Nanobody variants against Enquatrovirus Gp48

Target, Gp48 from Enquatrovirus: MNRITEEHIDSIIEGVYYFNMAKAVENEAVLIPEDHLKALSTTTVCALVLSNGFTITGKSACVDPNTFNEELGKKYAYEQAVDKVWELEGYLLKQNLHEKTQSQEMLKGFLQDDNCEGGGCKI

Starting nanobody, numbered sequentially rather than by an antibody scheme: QLQLVESGGGLVQAGGSLRLSCTASGSYIRMGWFRQGPGKEREFVAYIYWAGSSTRYADSVKGRFTISRDNAKNTLYLQMNSLKSEDTAVYYCAAQGLGAPRFNVWGKGTRVTVSS

Computed backbone of the complex, before any changes:
């Protein structure tokens, strides 16, 4: 593969999950200031589970809690999360091509060793 | 529960134009069009994300087809121009639901026939 495709990105996402940040924090904390809960209440988190078990999150926050829309939050959080998958896969592709080039250069140098003609020597 | 209703298919002369529509009954991450020609596997045509409005097209339709949406009507459009006989297919509207990792909701399809 010499470029990242949409088919590839789709193939490696196994699960999509969402949660509200205020609800998640309430499950873990005993006492939370009301203004902190209000600030957290409009933040949606998307969690992606990739085929190799790696997890990626994205979030969205509504500026105005009076216009907060849970479904809208999910759409933006998903898109932020999947953008991170694209970035990670792009890095991985570059690294794999880099390692492939290094292996080819090492093999090329090894095969050009003039000490052993006719296949009788080992390096 | 997300449902998709397509319309706009029909018979059209080569070089002509046609516009497909698809109305969604709920929320989605992205919507798109796929098609299946005679004796072929279903293939990707185009899609558009709801949030970022990013679009993607198959190479075979770039410059001829335009995908768009009207979020107020929850409706997806495919404007097909400069139609060729190889564009003859059943066109399927598809959507990715909020919790799904891929396109998982499909319309029944609308037939497009391009005559020479």
């Amino acid at each position: 593969m010499n470029r990242i495709t949409e088919e590839h990105i789709d193939s490696i996402i196994e699960g999509v999950y969402y949660f509200n940040m205020a609800k998640a924090v309430e499950n873990e904390a005993v006492l939370i200031p009301e203004d902190h809960l209000k600030a957290l209440s409009t933040t949606t988190v998307c969690a992606l589970v990739l085929s190799n078990g790696f997890t990626i999150t994205g979030k969205s926050a509504c500026v105005d809690p009076n216009t907060f829309n849970e479904e809208l939050g999910k759409k933006y959080a998903y898109e932020q999360a999947v953008d991170k998958v694209w970035e990670l896969e792009g890095y991985l592709l570059k690294q794999n091509l880099h390692e492939k080039t290094q292996s080819q250069e090492m093999l090329k140098g090894f095969l050009q060793d003039d000490n052993c003609e006719g296949g009788g020597c080992k390096i | 529960q997300l449902q998709l209703v397509e319309s706009g298919g029909g018979l059209v002369q080569a070089g002509g134009s046609l516009r497909l529509s698809c109305t969604a009954s709920g929320s989605y991450i992205r919507m798109g069009w796929f098609r299946q020609g005679p004796g072929k596997e279903r293939e990707f045509v185009a899609y558009i994300y709801w949030a970022g409005s990013s679009t993607r097209y198959a190479d075979s339709v770039k410059g001829r087809f335009t995908i768009s949406r009207d979020n107020a009507k929850n409706t997806l459009y495919l404007q097909m121009n400069s139609l060729k006989s190889e564009d003859t297919a059943v066109y399927y509207c598809a959507a990715q639901g909020l919790g799904a990792p891929r396109f998982n909701v499909w319309g029944k399809g609308t037939r497009v026939t391009v005559s020479s």

All structures and binding effects here were computed, and experiments might show something different.

1. With P101W in the binder, the complex was predicted to be looser than with the starting design, which remained the current lead. Pro101 had rested against the target's Ile13 and Glu14, where a loop runs into a strand. The tryptophan variant could not be placed reliably on the target. Its large ring may not have fitted, or the binder loop may have needed proline's rigidity.

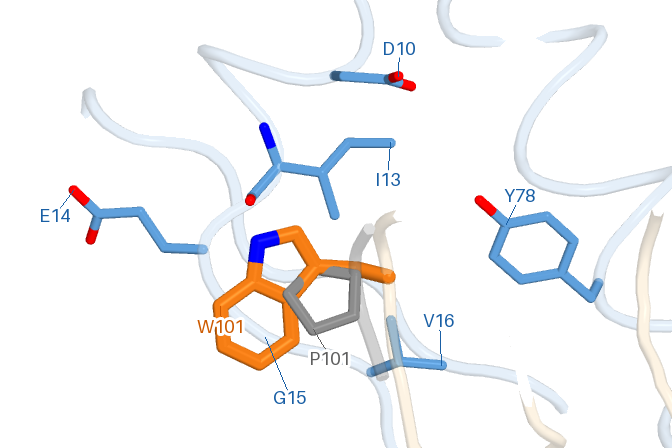
P101W near target Ile13, Glu14, Gly15 and Val16, with the old side chain in gray, the new one in orange and target residues in blue. Throughout, dashed lines are the polar contacts of just the one model drawn; the text follows the consensus of the predictions, so the two can differ.

2. For R30D with R102Y, the predicted verdict was weaker binding, and the lead stood. The binder's Arg30 had formed salt bridges with target Glu6 and Asp10, while its Arg102 lay against Asp10 and hydrogen-bonded to the backbone of Asp10 and Ile13. No dependable structure emerged for the variant. An aspartate facing this acidic helix would probably be repelled, although the two mutations' effects could not be separated.

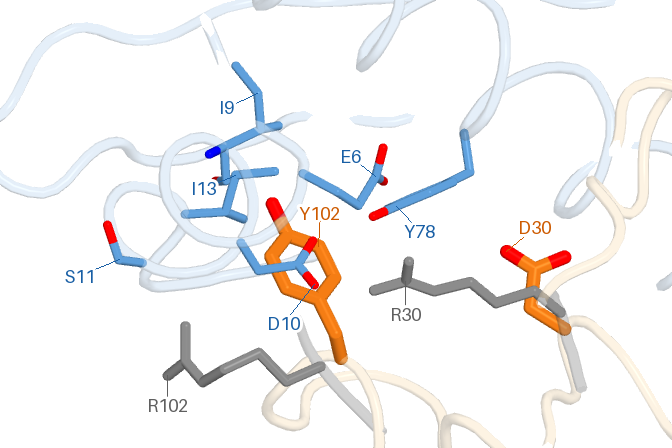
R30D and R102Y laid onto the earlier pose, near target Glu6, Asp10 and Ile13.

3. I29L gave a binder predicted to be tighter than the current lead, and it was carried forward. Isoleucine and leucine both sat against Lys75 and Tyr78 on a target helix, so the contacts alone did not explain the gain. Leucine has the same size but branches one carbon farther from the backbone, which may have allowed a more comfortable fit.

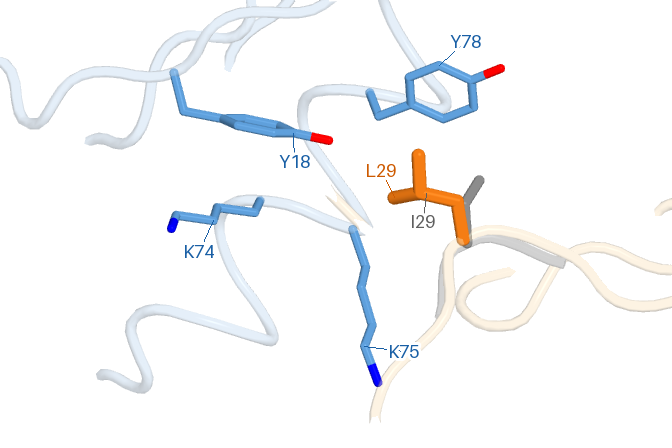
I29L among target Tyr18, Lys74, Lys75 and Tyr78.

4. Against the current lead, Y49R with G99Y tied on predicted binding and was not kept. Binder Tyr49 had leaned on target Tyr78 and Glu79, whereas arginine left Tyr78 and formed salt bridges with Glu79 and Asp83. Binder Gly99 had only grazed target Val16 and Tyr18, whereas tyrosine packed against Tyr18 and hydrogen-bonded to Lys74. The backbone hydrogen bond from binder Gly52 to target Glu79 also disappeared, so gains and losses may have cancelled.

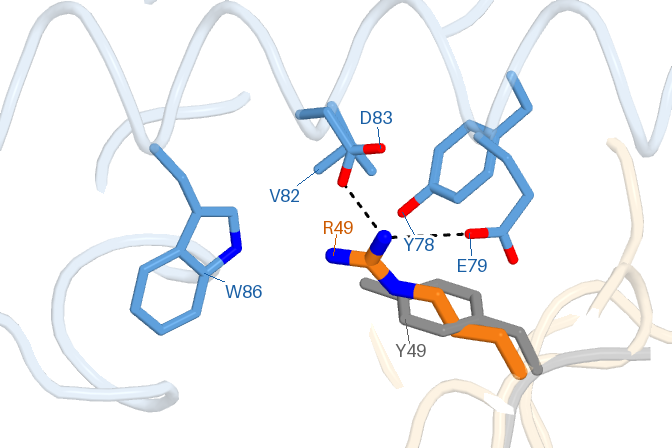
Y49R beside target Tyr78, Glu79 and Asp83.

5. The next step tested R56Y, which was predicted to bind more weakly than the current lead and was dropped. Both side chains lay against the target's Glu6 and Trp86, but only arginine made a salt bridge with Glu6. Since the packing partners were unchanged, the missing positive charge was the likeliest cause.

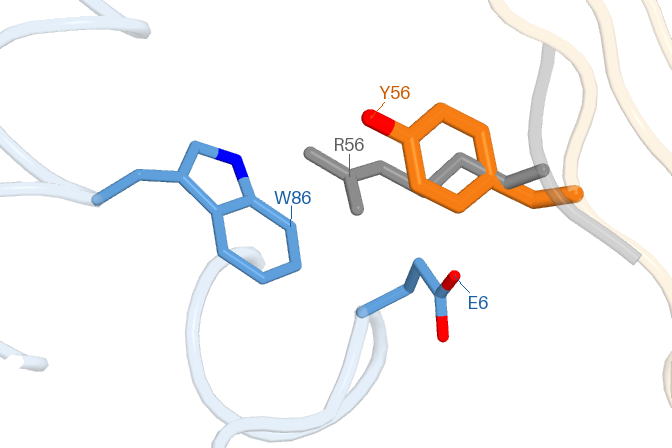
R56Y with target Glu6 and Trp86.

6. The complex bearing A100H was predicted to be about as tight as that of the current lead, which stayed in place. Alanine and histidine alike made only marginal contact with target Val16. A side chain so far from the target presumably had little chance to help or hinder.

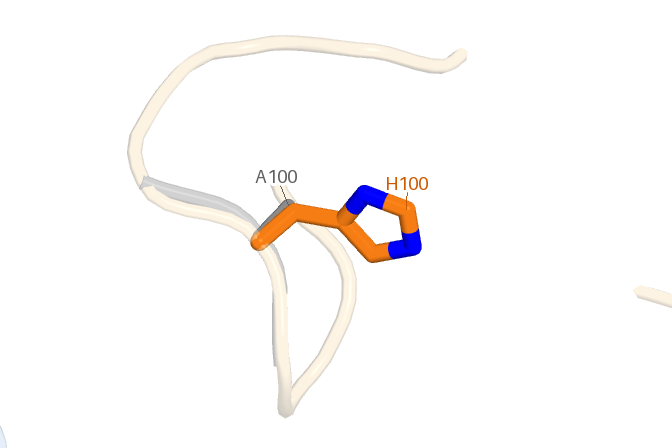
A100H, with no target residue close enough to be drawn.

7. The verdict on A51F was a large fall in predicted binding, so alanine was retained. Binder Ala51 had nestled against Lys75 and Tyr76 on the target helix, and the phenylalanine variant had no trustworthy bound arrangement. A space that suited a methyl group probably could not take an added benzene ring.

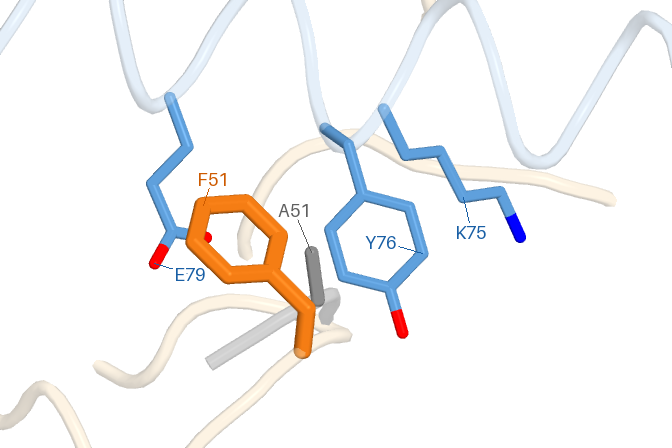
A51F laid onto the earlier pose, beside target Lys75, Tyr76 and Glu79.

8. R30N with R102Q gave a binder expected to be far looser than the current lead, and both mutations were discarded. In the lead, Arg30 paired with target Asp10, and Arg102 bonded to the target backbone at Asp10 and Ile13. The variant's placement was uncertain. Amides can donate hydrogen bonds, but these shorter, neutral side chains apparently could not replace the two arginines, even with no repelling charge introduced.

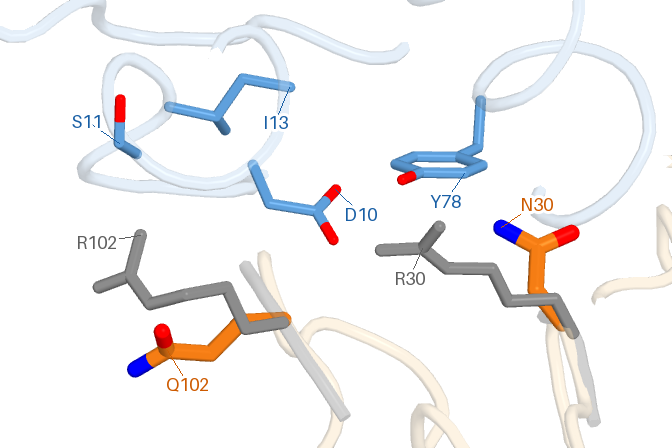
R30N and R102Q superimposed on the earlier pose, near target Asp10, Ser11 and Ile13.

9. Against the current lead, L29F lost heavily on predicted binding, and leucine stayed. Binder Leu29 had fitted against target Lys75 and Tyr78, but no convincing complex was obtained with phenylalanine. Both residues are hydrophobic, so the trouble probably lay in the size and flat, rigid shape of the ring.

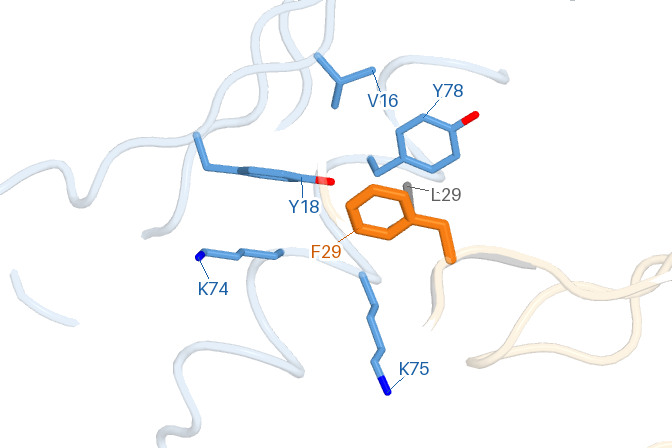
L29F laid onto the earlier pose, among target Tyr18, Lys74, Lys75 and Tyr78.

10. When P101L was evaluated, it was predicted to bind more weakly than the current lead and was set aside. Proline had touched target Ile13 and Glu14, while leucine lay farther along the strand, on Glu14, Gly15 and Val16. Binder Asp59 gained a contact with target Arg3, but binder Leu98 lost its backbone hydrogen bond to target Tyr18. Together with P101W, this suggested that proline held the binder loop in a shape suited to the strand.

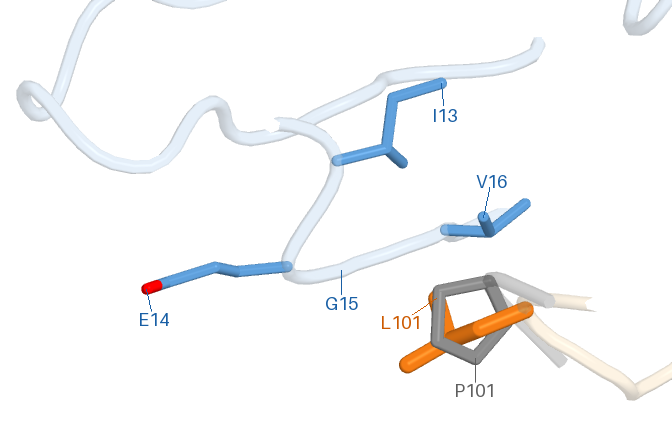
P101L along target Ile13, Glu14, Gly15 and Val16.

11. With Q96M, the modelled complex was far looser than with the current lead, so glutamine remained. Binder Gln96 had hydrogen-bonded to target Tyr78, and the variant could not be positioned with confidence. Methionine is similar in size but lacks the amide, which pointed to hydrogen bonding as the important feature here.

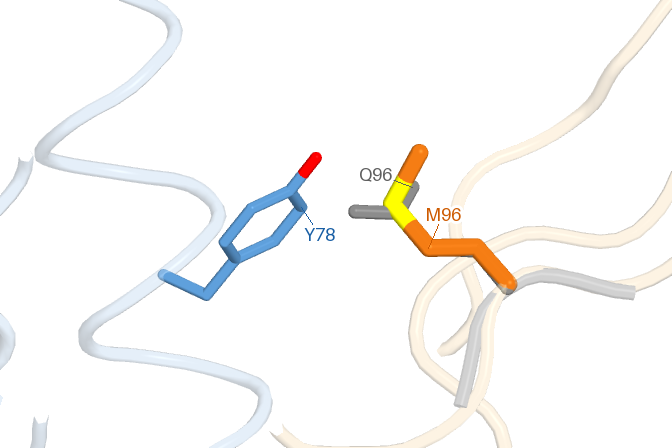
Q96M beside target Tyr78.

12. For A100Y, predicted binding held steady, and the lead was unchanged. Tyrosine, like alanine, merely brushed target Val16. With histidine and tyrosine both making little difference, binder position 100 appeared to tolerate bulk without profiting from it.

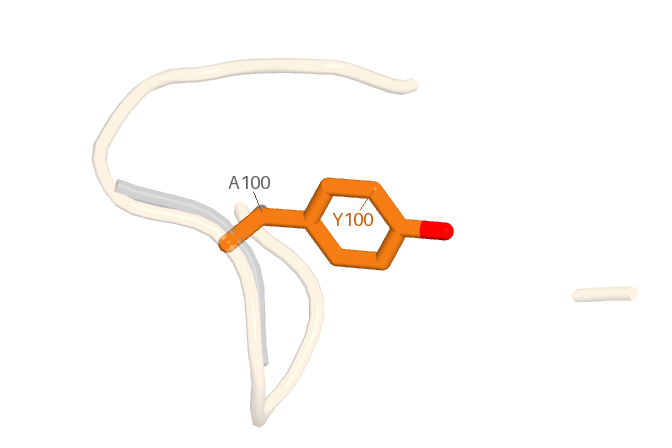
A100Y, with no target residue near enough to be shown.

13. G52S produced a binder predicted to be tighter than the current lead, and it joined I29L in the new lead. Glycine had bonded to target Glu79 through its backbone alone. Serine preserved that hydrogen bond and added one from its side chain. A small hydroxyl donor suits a carboxylate, and this reinforcement plausibly explained the gain.

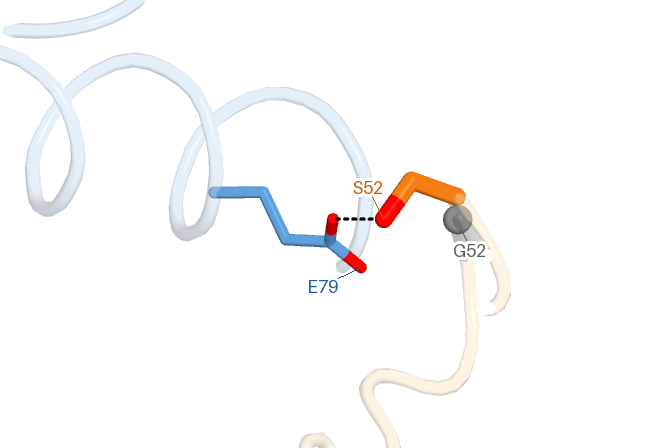
G52S beside target Glu79.

14. Against the current lead, R30H with R102N lost by a wide margin on predicted binding and was not kept. The mutations again removed the arginines that engaged target Asp10 and the backbone at Asp10 and Ile13, and no reliable binding geometry emerged. Histidine is mostly uncharged at neutral pH, and neither replacement has arginine's reach. Because the two positions changed together, their separate importance remained unknown.

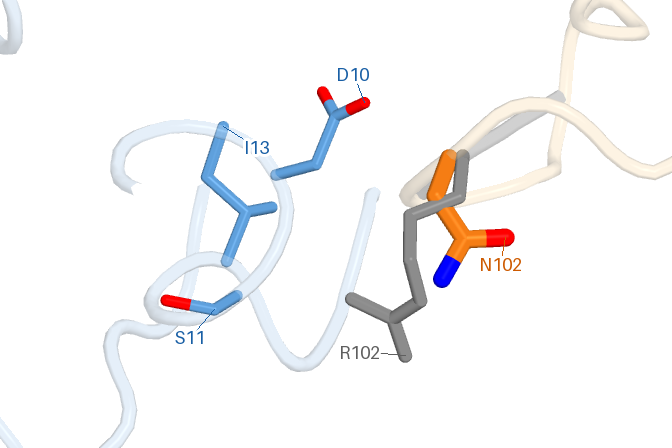
R102N near target Asp10, Ser11 and Ile13.

15. This step combined Y28F with G99Y, and the variant was predicted to bind more strongly than the current lead, which it replaced. Binder residue 28 scarcely reached target Lys75 as either tyrosine or phenylalanine. At binder position 99, glycine's glancing contacts gave way to packing against target Tyr18 and a hydrogen bond to Lys74, as in step 4. Elsewhere, binder Tyr47 gained a hydrogen bond to target Glu6, and binder Ala51 gained a backbone hydrogen bond to target Tyr76 while losing contact with Glu79. Binder Trp50 came away from target Leu72 and Lys75. The contacts made Tyr99 a plausible contributor, but neither mutation was tested alone, so the gain belonged to the pair.

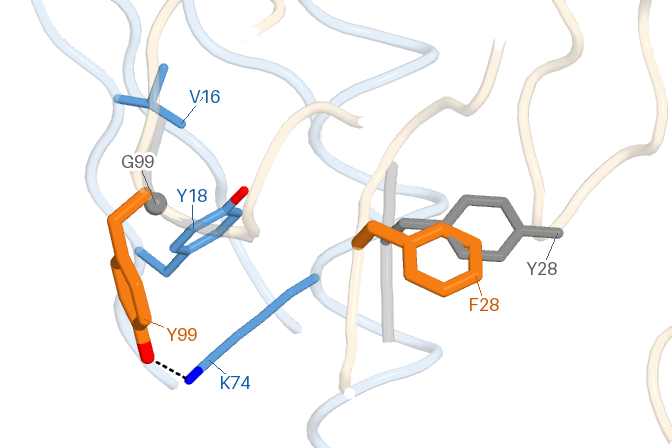
Y28F and G99Y with target Val16, Tyr18 and Lys74.

16. The complex bearing L29M was predicted to be far looser than that of the current lead, so leucine was kept. Methionine retained leucine's contacts with target Lys75 and Tyr78 and also reached Tyr18 and Lys74, while binder Arg56 regained contact with target Trp86. These added contacts did not explain the loss. Alongside the isoleucine and phenylalanine results, the outcome suggested that leucine's particular shape mattered more than reach.

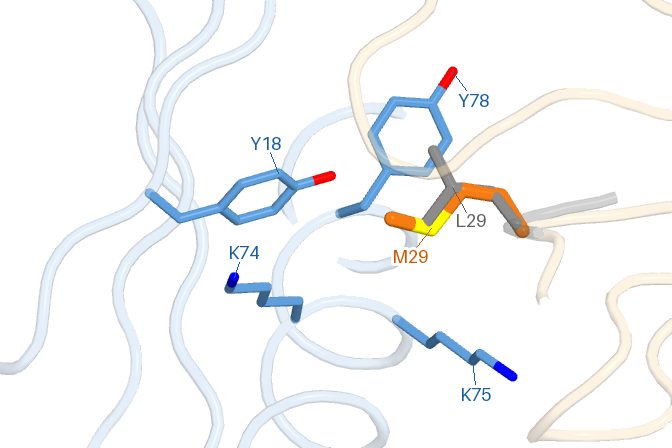
L29M among target Tyr18, Lys74, Lys75 and Tyr78.

17. For Q96Y with R102N, the predicted verdict was much weaker binding, and the lead stood. Binder Gln96 had hydrogen-bonded to target Tyr78, and binder Arg102 to the target backbone at Asp10 and Ile13. The variant's position on the target was unresolved. Losing the glutamine might have sufficed, given Q96M, so this step did not establish the cost of R102N itself.

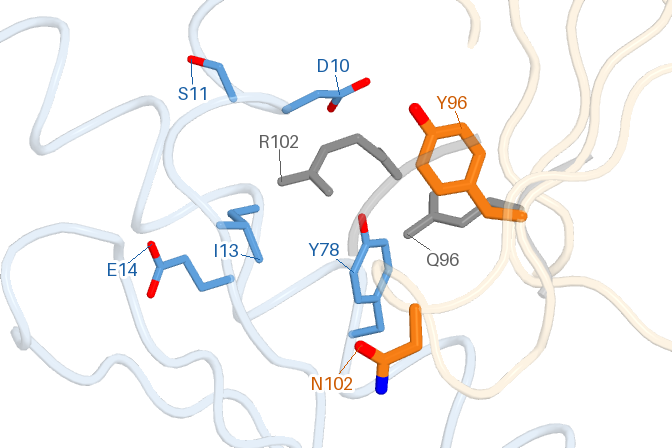
Q96Y and R102N laid onto the earlier pose, near target Asp10, Ile13 and Tyr78.

The best design in the series came from step 15 and carried Y28F, I29L, G52S and G99Y. Its predicted binding was far better than that of the start, and its interface was modelled with moderate confidence.

Final nanobody: QLQLVESGGGLVQAGGSLRLSCTASGSFLRMGWFRQGPGKEREFVAYIYWASSSTRYADSVKGRFTISRDNAKNTLYLQMNSLKSEDTAVYYCAAQGLYAPRFNVWGKGTRVTVSS

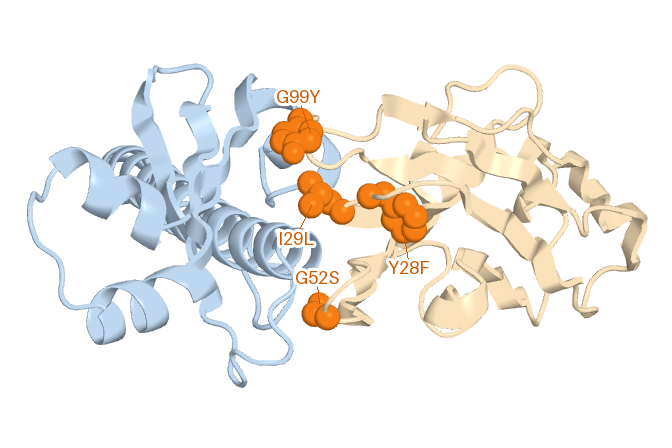
The whole final complex, with the target in pale blue, the binder in pale orange and the side chains that differ from the start as orange spheres.

Along the target helix containing Lys75, Tyr78 and Glu79, the predictions favored closely fitted binder side chains: leucine at 29, a small alanine at 51, serine at 52 to bond with Glu79, and glutamine at 96 to bond with Tyr78. The binder's Ser27, Tyr49 and Leu98 also met this helix, though none was varied alone. Along the target strand from Glu14 to Tyr18, the predictions favored proline at binder position 101 and, in combination with Phe28, tyrosine at 99.

Facing the target's acidic Glu6 and Asp10, the predictions favored long, positively charged side chains: the binder's Arg30 and Arg102 as a pair, and its Arg56, although that residue only packed against Glu6 in the final model. They argued against replacing these arginines with neutral or acidic residues, adding bulk at 51 or 101, putting phenylalanine or methionine at 29, and removing the amide at 96. Larger rings at 100 offered no predicted benefit.